The target was a DUF4440 domain-containing protein from Pseudomonas.

Target sequence: MKISKACLEPVIHALEASLLERKTRLDRDMLTRLLAQDFVEFGAEGIAWNRSQTIDALLVQDFVQRQITDFQIRILSEKVVLATYRCTVDSPSGTRDSLRSSIWRRLGVDWQMAFHQGTTRAAEI

Starting antibody Fv, with VH and VL each numbered sequentially: VH: QVQLVQSGAEVKKPGSSVKVSCKASGGTFRYSSIHWVRQAPGQGLEWIGRILIYNDITNYNQKFKGRATITADKSTSTAYMELSSLRSEDTAVYYCARDSVDFSTDSGYWGQGTLVTVSS VL: QIQLTQSPSSLSASVGDRVTITCSASSSIDLDYWYQQKPGKAPKAWIYYTDKLESGVPSRFSGSGSGTDYTLTISSLQPEDFATYYCQQDYSSPLTFGGGTKVEIK

Predicted structure:
Amino acid sequence: MKISKACLEPVIHALEASLLERKTRLDRDMLTRLLAQDFVEFGAEGIAWNRSQTIDALLVQDFVQRQITDFQIRILSEKVVLATYRCTVDSPSGTRDSLRSSIWRRLGVDWQMAFHQGTTRAAEI
Amino acid sequence: QVQLVQSGAEVKKPGSSVKVSCKASGGTFRYSSIHWVRQAPGQGLEWIGRILIYNDITNYNQKFKGRATITADKSTSTAYMELSSLRSEDTAVYYCARDSVDFSTDSGYWGQGTLVTVSS
Amino acid sequence: QIQLTQSPSSLSASVGDRVTITCSASSSIDLDYWYQQKPGKAPKAWIYYTDKLESGVPSRFSGSGSGTDYTLTISSLQPEDFATYYCQQDYSSPLTFGGGTKVEIK
Repeated sequence: MKISKACLEPVIHALEASLLERKTRLDRDMLTRLLAQDFVEFGAEGIAWNRSQTIDALLVQDFVQRQITDFQIRILSEKVVLATYRCTVDSPSGTRDSLRSSIWRRLGVDWQMAFHQGTTRAAEI
Repeated sequence: QVQLVQSGAEVKKPGSSVKVSCKASGGTFRYSSIHWVRQAPGQGLEWIGRILIYNDITNYNQKFKGRATITADKSTSTAYMELSSLRSEDTAVYYCARDSVDFSTDSGYWGQGTLVTVSS
Repeated sequence: QIQLTQSPSSLSASVGDRVTITCSASSSIDLDYWYQQKPGKAPKAWIYYTDKLESGVPSRFSGSGSGTDYTLTISSLQPEDFATYYCQQDYSSPLTFGGGTKVEIK
């Protein structure tokens, strides 16, 4: 059965947004359910982190509010979706922008993030 | 090649502390997690905790929180586990194990083990 | 914490037998590893992510399962397969191991 972009995009968007919520980012069990067992994140300095490493880091970070804009998906296959979006973080030193990409993979009726990478945008004056 | 070489066996009295070292060679120490696992004689495996080397983030089994301290020295590629207030039931072989981000190769490299004996 | 119950705790089988070891979790997980441990040696990673064989593991070994029930199968037992096998999860903290299954050759 083919799933249309219009039907699937709100589902994937809500999953991405849930990973930015305070309650989720403080909850190891929630994070573990949202991330695939073979999850990889490309972080700063070109370092790859697995699921347990990413979760360990997230649980000790101070929460900062993030906003998602320009959210789009591309359906790569029946079970694989690419999400792309802009992420904005407000801090005392100003607003920071990044472009983000994630691969979401279907597991039964659920979706899990299998990959994440962010690219920081230069601040505009 | 990843290799983990641990410090030698120790005999300790109850109430004292032990600090076991785990020196890594090969691979990228900075970008790994080091786990500590123990095995009492004739028993199974028990996880103590881990350290994410890059930023020194630790995660402990609650059973050992307050007694176990896991640290790392990036300059010597060595992880440490210190267990305080030792009791006879802490007698075990203590292993370090490396978790790597390279999922296309073997993971779960283990040190040879360090026997810690706690007796009066 | 997640309890991993392995069954049987020990078994004896003949060379050539099909052997199945089970690992049952107290709640739904994904299983990270099966380890093989021989006497006097550190454990070795054997199967990861439920069903993927580590490098150098003979193809007579396989893993399967989902949710709470996982298995390790040896299709034709060989003398070198004498060892204790442990399952391990890192789905929920703390990381836990199964109690182990000792495989003995008759």

All structures and binding outcomes described here were computed, and none was measured.

## Step 1: VL Y91Q

With VL Y91Q, computed binding went down sharply from the starting design, the first baseline. This CDR-L3 tyrosine had rested against target Thr32 and hydrogen-bonded to it through its backbone. The variant could not be placed reliably, so the importance of the ring was only an inference.

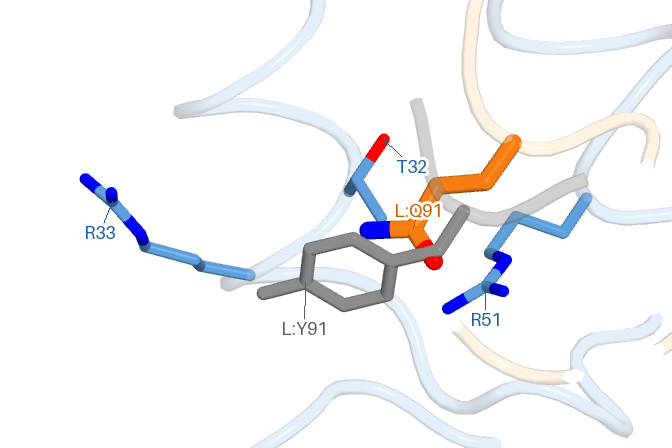
VL Y91Q near target Thr32, Arg33 and Arg51, with the old side chain gray, the new one orange and the target residues blue. In every panel, a dashed line is a polar contact in that particular model; the description keeps to bonds found in a majority of the models.

## Step 2: VH R50T+V101Q

VH R50T+V101Q was far inferior by the score. Arg50 in CDR-H2 had formed a salt bridge with target Asp56, while Val101 in CDR-H3 had lain against target Ala48 and Trp49. The pair removed a charge and made a nonpolar contact polar, but no dependable pose emerged and the two effects could not be separated.

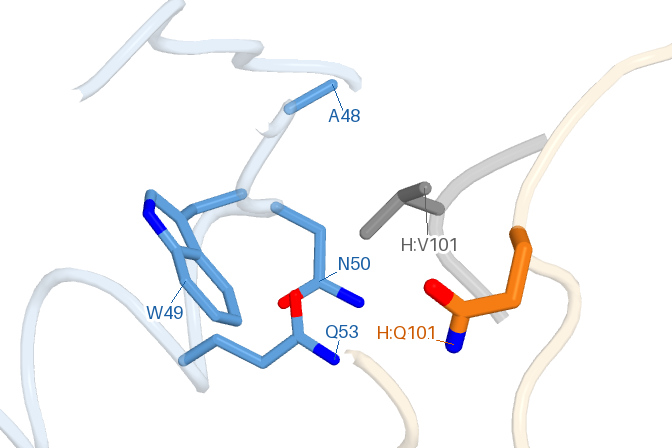
VH V101Q, overlaid on the baseline pose, beside target Ala48, Trp49, Asn50 and Gln53.

## Step 3: VL D32L+Y91F

The modelled interaction got much weaker with VL D32L+Y91F. Asp32 in CDR-L1 had hydrogen-bonded to target Gln37, which a leucine side chain cannot do. Phenylalanine kept the ring that had met target Thr32 but lacked the hydroxyl. The binding mode was uncertain, and neither substitution could be blamed alone.

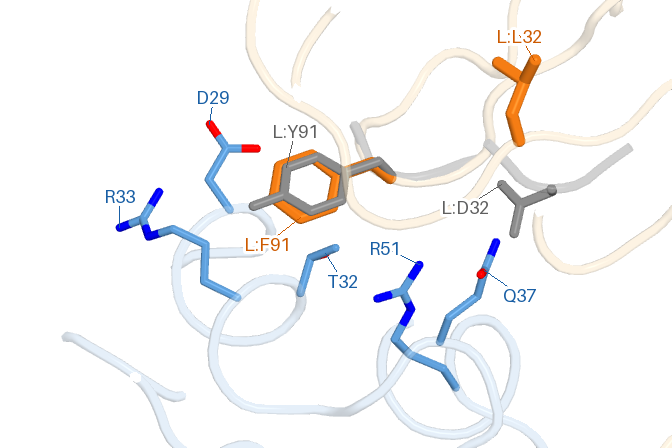
VL D32L+Y91F, overlaid on the baseline pose, near target Thr32, Gln37 and Arg51.

## Step 4: VH R50N

VH R50N alone sent computed binding far down. Arginine had paired with target Asp56 while sitting close to the like-charged target Arg28. The short, neutral asparagine gave no reliable complex, suggesting that the salt bridge was worth more than any relief from repulsion.

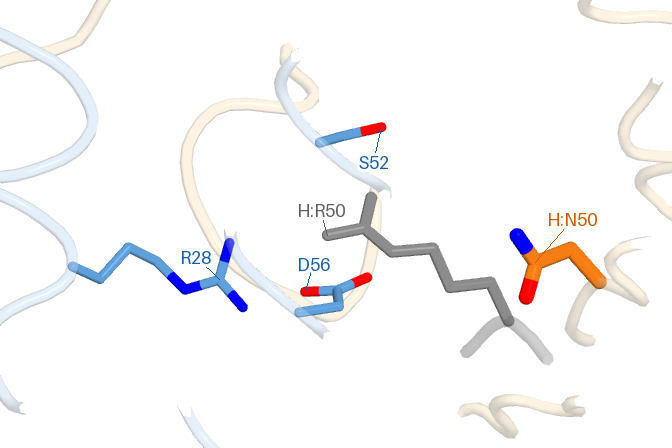
VH R50N with target Arg28, Ser52 and Asp56.

## Step 5: VH L52Q

VH L52Q was superior by the score and became the baseline. In CDR-H2, leucine had touched target Trp49 and Gln53. Glutamine gave up the tryptophan contact but stayed against Gln53 and hydrogen-bonded to its backbone, while VH Asn59 gained packing against target Asp56. The amide probably helped by satisfying a main-chain polar group that leucine could not.

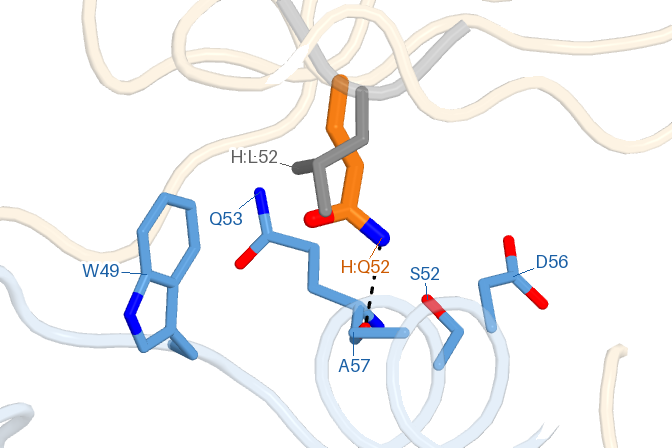
VH L52Q among target Trp49, Gln53, Asp56 and Ala57.

## Step 6: VL Y49F

Computed binding was essentially unchanged by VL Y49F, and the substitution was not kept. Either ring at this CDR-L2 position lay against target Gln37 and Asp38, so the hydroxyl appeared dispensable.

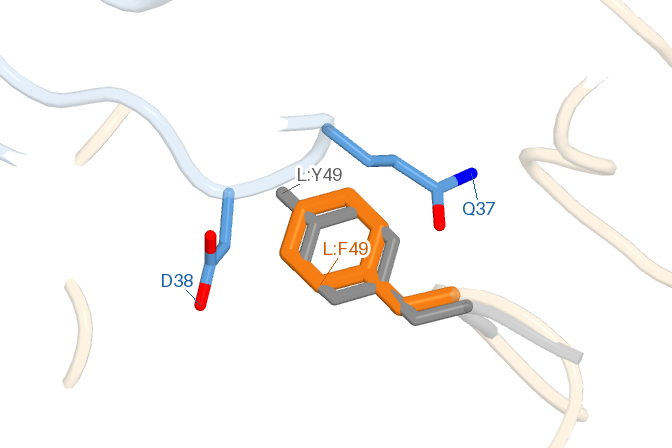
VL Y49F beside target Gln37 and Asp38.

## Step 7: VH S33Y

VH S33Y made the modelled interaction weaker. The CDR-H1 serine had hydrogen-bonded to target Gln53. Tyrosine pressed against target Ser52 and Gln53 and bonded to the Ser52 backbone and to Asp56. However, VH Asn59 lost its hold on Asp56, and VH Asp99 its bond to target Asn50. The bulky ring seemed to make its contacts at its neighbours' expense.

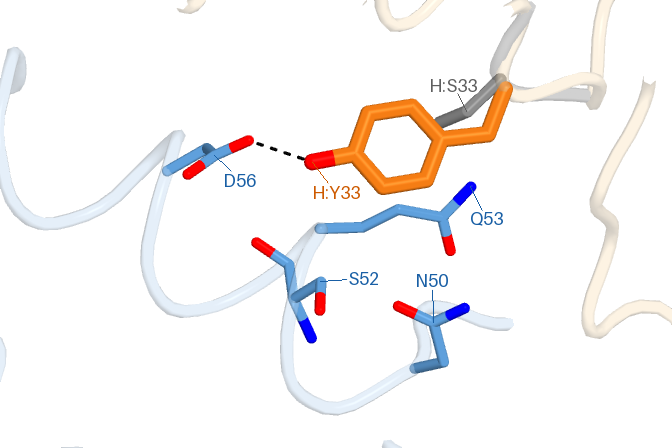
VH S33Y with target Asn50, Ser52, Gln53 and Asp56.

## Step 8: VH Y54D + VL Y91N

The combination VH Y54D + VL Y91N proved far inferior by the score. Tyr54 in CDR-H2 had covered target Glu45, Ile47 and Trp49 and hydrogen-bonded to Glu45. Aspartate retained only the Trp49 packing and brought a negative charge near the glutamate. VL Asn91 preserved both kinds of contact with target Thr32, and VL Asp30 gained a backbone bond to target Gln37. Repulsion and the loss of either ring were all plausible causes.

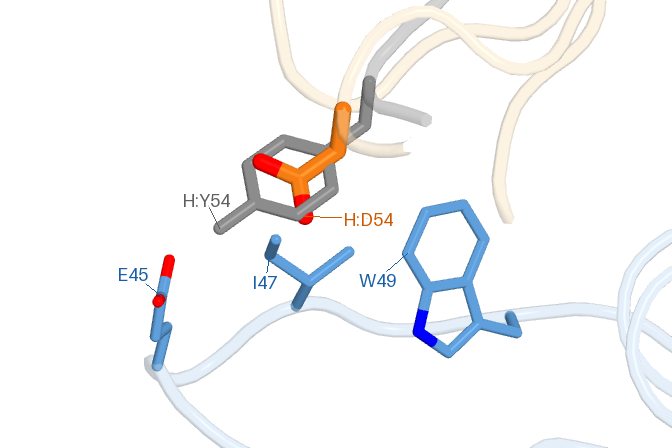
VH Y54D near target Glu45, Ile47 and Trp49.

## Step 9: VH Q52I

Computed binding went down steeply with VH Q52I. Isoleucine had no amide to replace glutamine's bond to the backbone of target Gln53, and its branch near the main chain may have fitted poorly. The pose was too uncertain to confirm either explanation.

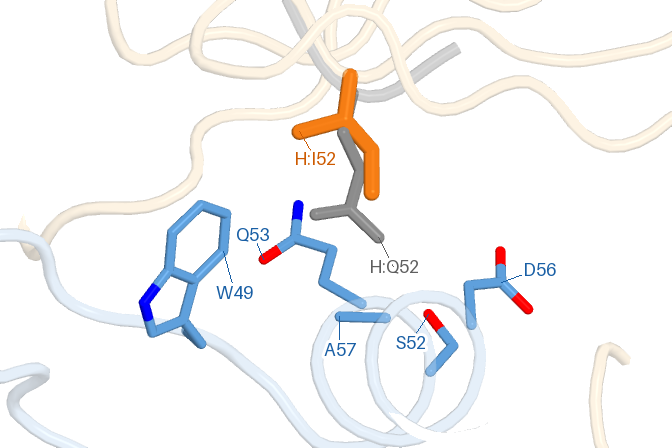
VH Q52I with target Trp49, Ser52, Gln53 and Asp56.

## Step 10: VH D99T

VH D99T was about level by the score, so the baseline kept its aspartate. That CDR-H3 residue had hydrogen-bonded to target Asn50, whereas threonine made no lasting contact with the target. The bond apparently contributed little, perhaps because burying a charged group also has a cost.

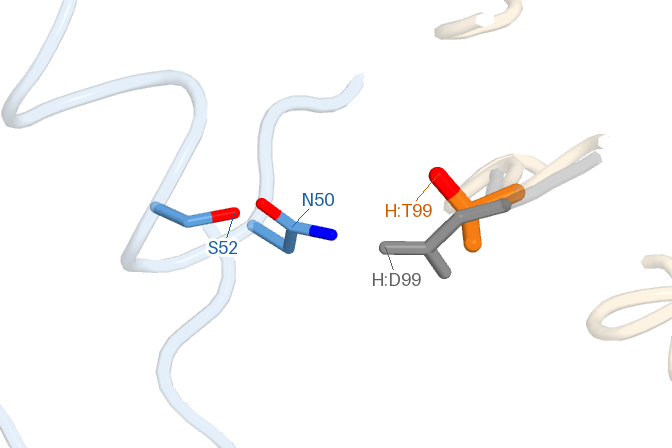
VH D99T beside target Asn50 and Ser52.

## Step 11: VH S100G

The modelled interaction got stronger with VH S100G, which was carried forward. The CDR-H3 serine had no consistent target contact, and glycine only grazed target Asn50 and Gln53. Elsewhere, the VH Tyr31 backbone gained a hydrogen bond to Gln53 and VH Gln52 reached target Trp49, although VH Asn59 lost its packing against target Asp56. The benefit was probably indirect, with a smaller, more flexible residue letting adjacent loops settle.

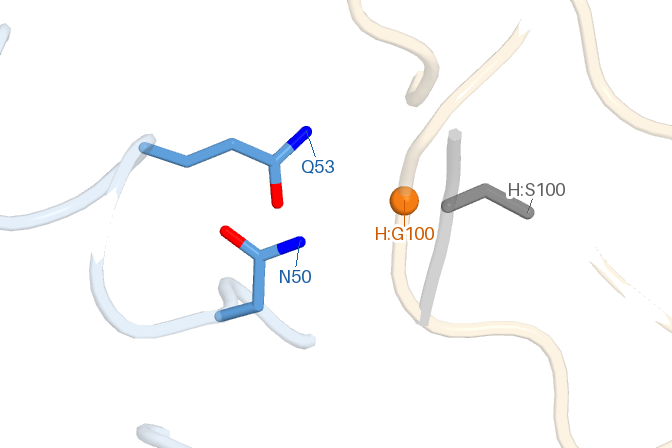
VH S100G near target Asn50 and Gln53.

## Step 12: VH Q52L

The reversion VH Q52L was inferior by the score. Leucine touched target Trp49 and Gln53 just as glutamine had, but the bond to the Gln53 backbone disappeared. With the packing partners unchanged, that bond was the likeliest source of glutamine's advantage.

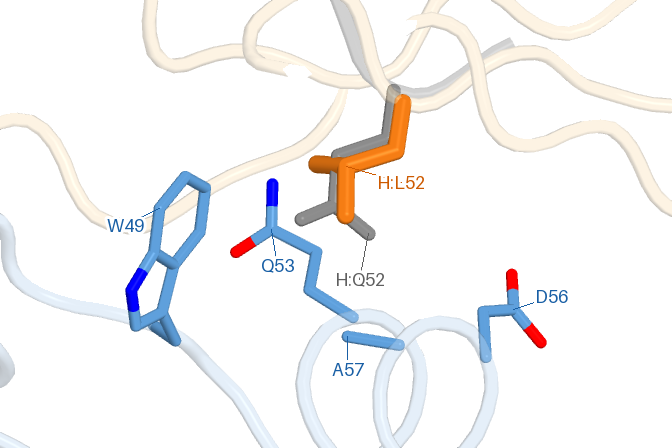
VH Q52L among target Trp49, Gln53, Asp56 and Ala57.

## Step 13: VH Y31G + VL Y49F

With VH Y31G + VL Y49F, computed binding went up, and both substitutions entered the baseline. Glycine in CDR-H1 gave up tyrosine's contact with target Ile47 but kept the backbone bond to target Gln53, while VH Gln52 lost touch with target Trp49. VL Phe49 still lay against target Gln37 and Asp38. The neutral result for Y49F in step 6 pointed toward Y31G, though on a different baseline. The contacts did not explain the gain.

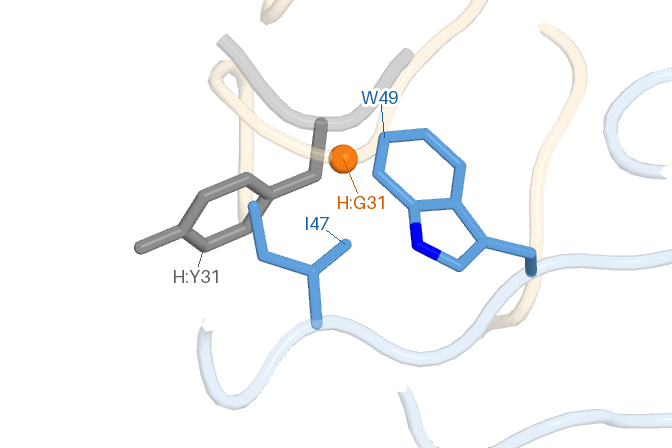
VH Y31G beside target Ile47 and Trp49.

## Step 14: VH N59F

VH N59F left the modelled interaction much weaker. The CDR-H2 asparagine had both touched and hydrogen-bonded to target Asp56, and phenylalanine only touched it. VH Ile57 also lost contact with Asp56, as did VH Phe103 with target Ala48. A large nonpolar ring seemed a poor partner for the carboxylate.

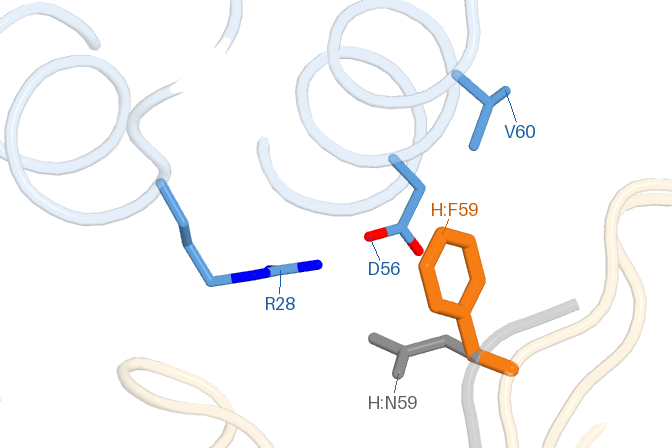
VH N59F with target Arg28, Asp56 and Val60.

## Step 15: VH Q52I

On the newer baseline, VH Q52I was again far inferior by the score. Isoleucine sat against target Trp49 and Gln53 without glutamine's hydrogen bond. The bonds from VH Gly31 to target Gln53 and from VH Asn59 to target Asp56 also vanished, and VH Arg50 no longer lay near target Arg28. This wider disturbance may explain why isoleucine cost more than leucine.

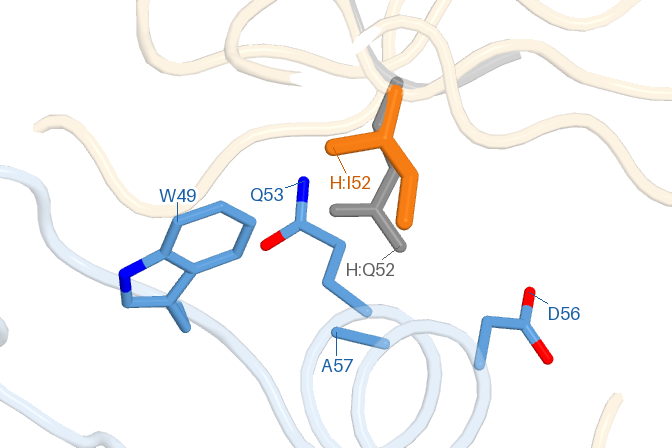
VH Q52I near target Trp49, Gln53, Asp56 and Ala57.

## Step 16: VL D30N+S93Y

Computed binding went far down with VL D30N+S93Y. Asp30 in CDR-L1 had touched target Gln37 and formed a salt bridge with target Arg51, while Ser93 in CDR-L3 had rested against target Arg28. Lost charge, added bulk or both could have been responsible, but there was no trustworthy pose to examine.

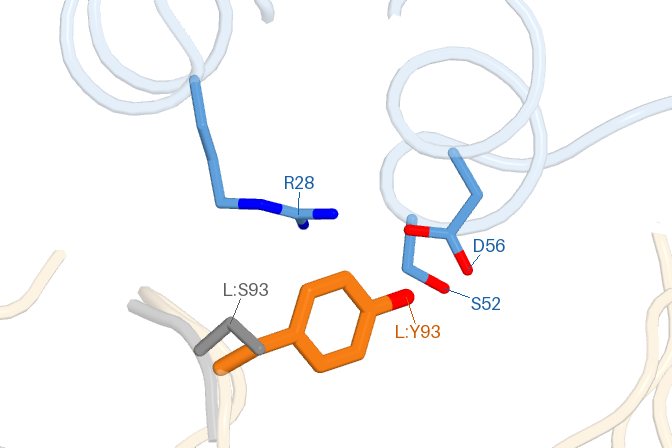
VL S93Y, overlaid on the baseline pose, with target Arg28, Ser52 and Asp56.

## Step 17: VL Y91E

The modelled interaction got weaker with VL Y91E. Glutamate stayed against target Thr32 and formed a salt bridge with target Arg51, but the backbone bond to Thr32 was lost. The new charge pair apparently did not make up for that bond and the missing ring.

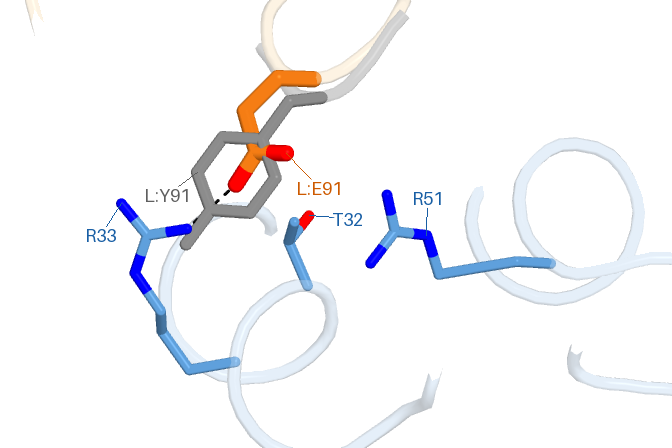
VL Y91E beside target Thr32, Arg33 and Arg51.

## The final design

The best design was the baseline from step 13, carrying VH Y31G+L52Q+S100G and VL Y49F. It was far superior to the start by the score, and its interface was predicted with confidence.

Final sequence: VH: QVQLVQSGAEVKKPGSSVKVSCKASGGTFRGSSIHWVRQAPGQGLEWIGRIQIYNDITNYNQKFKGRATITADKSTSTAYMELSSLRSEDTAVYYCARDGVDFSTDSGYWGQGTLVTVSS VL: QIQLTQSPSSLSASVGDRVTITCSASSSIDLDYWYQQKPGKAPKAWIYFTDKLESGVPSRFSGSGSGTDYTLTISSLQPEDFATYYCQQDYSSPLTFGGGTKVEIK

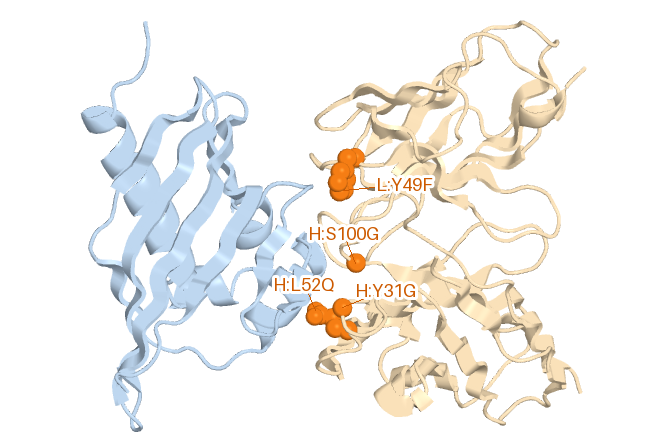
The final complex, with the target pale blue, the binder pale orange and the side chains that differ from the start as orange spheres.

## What the predictions favored

Along the target helix bearing Gln53 and Asp56, the predictions favored polar partners: glutamine at VH 52 for the Gln53 backbone, a small serine at VH 33, and arginine at VH 50 and asparagine at VH 59 for Asp56. The target's strands were met by aromatic and nonpolar side chains, namely VH Tyr54, Val101 and Phe103, although none was varied alone. Glycine suited VH 100 and probably VH 31.

In VL, the predictions preferred tyrosine at 91 against target Thr32 and accepted either tyrosine or phenylalanine at 49. VL Asp30 and Asp32 engaged target Arg51 and Gln37, but support for them came only from paired substitutions.

The changes to avoid were removing the charge at VH 50, placing leucine or especially isoleucine at VH 52, putting large rings at VH 33 or 59, and exchanging the VL 91 ring for an amide or acid. On this target, the predictions generally favored keeping the existing polar network over adding contacts that disturbed it.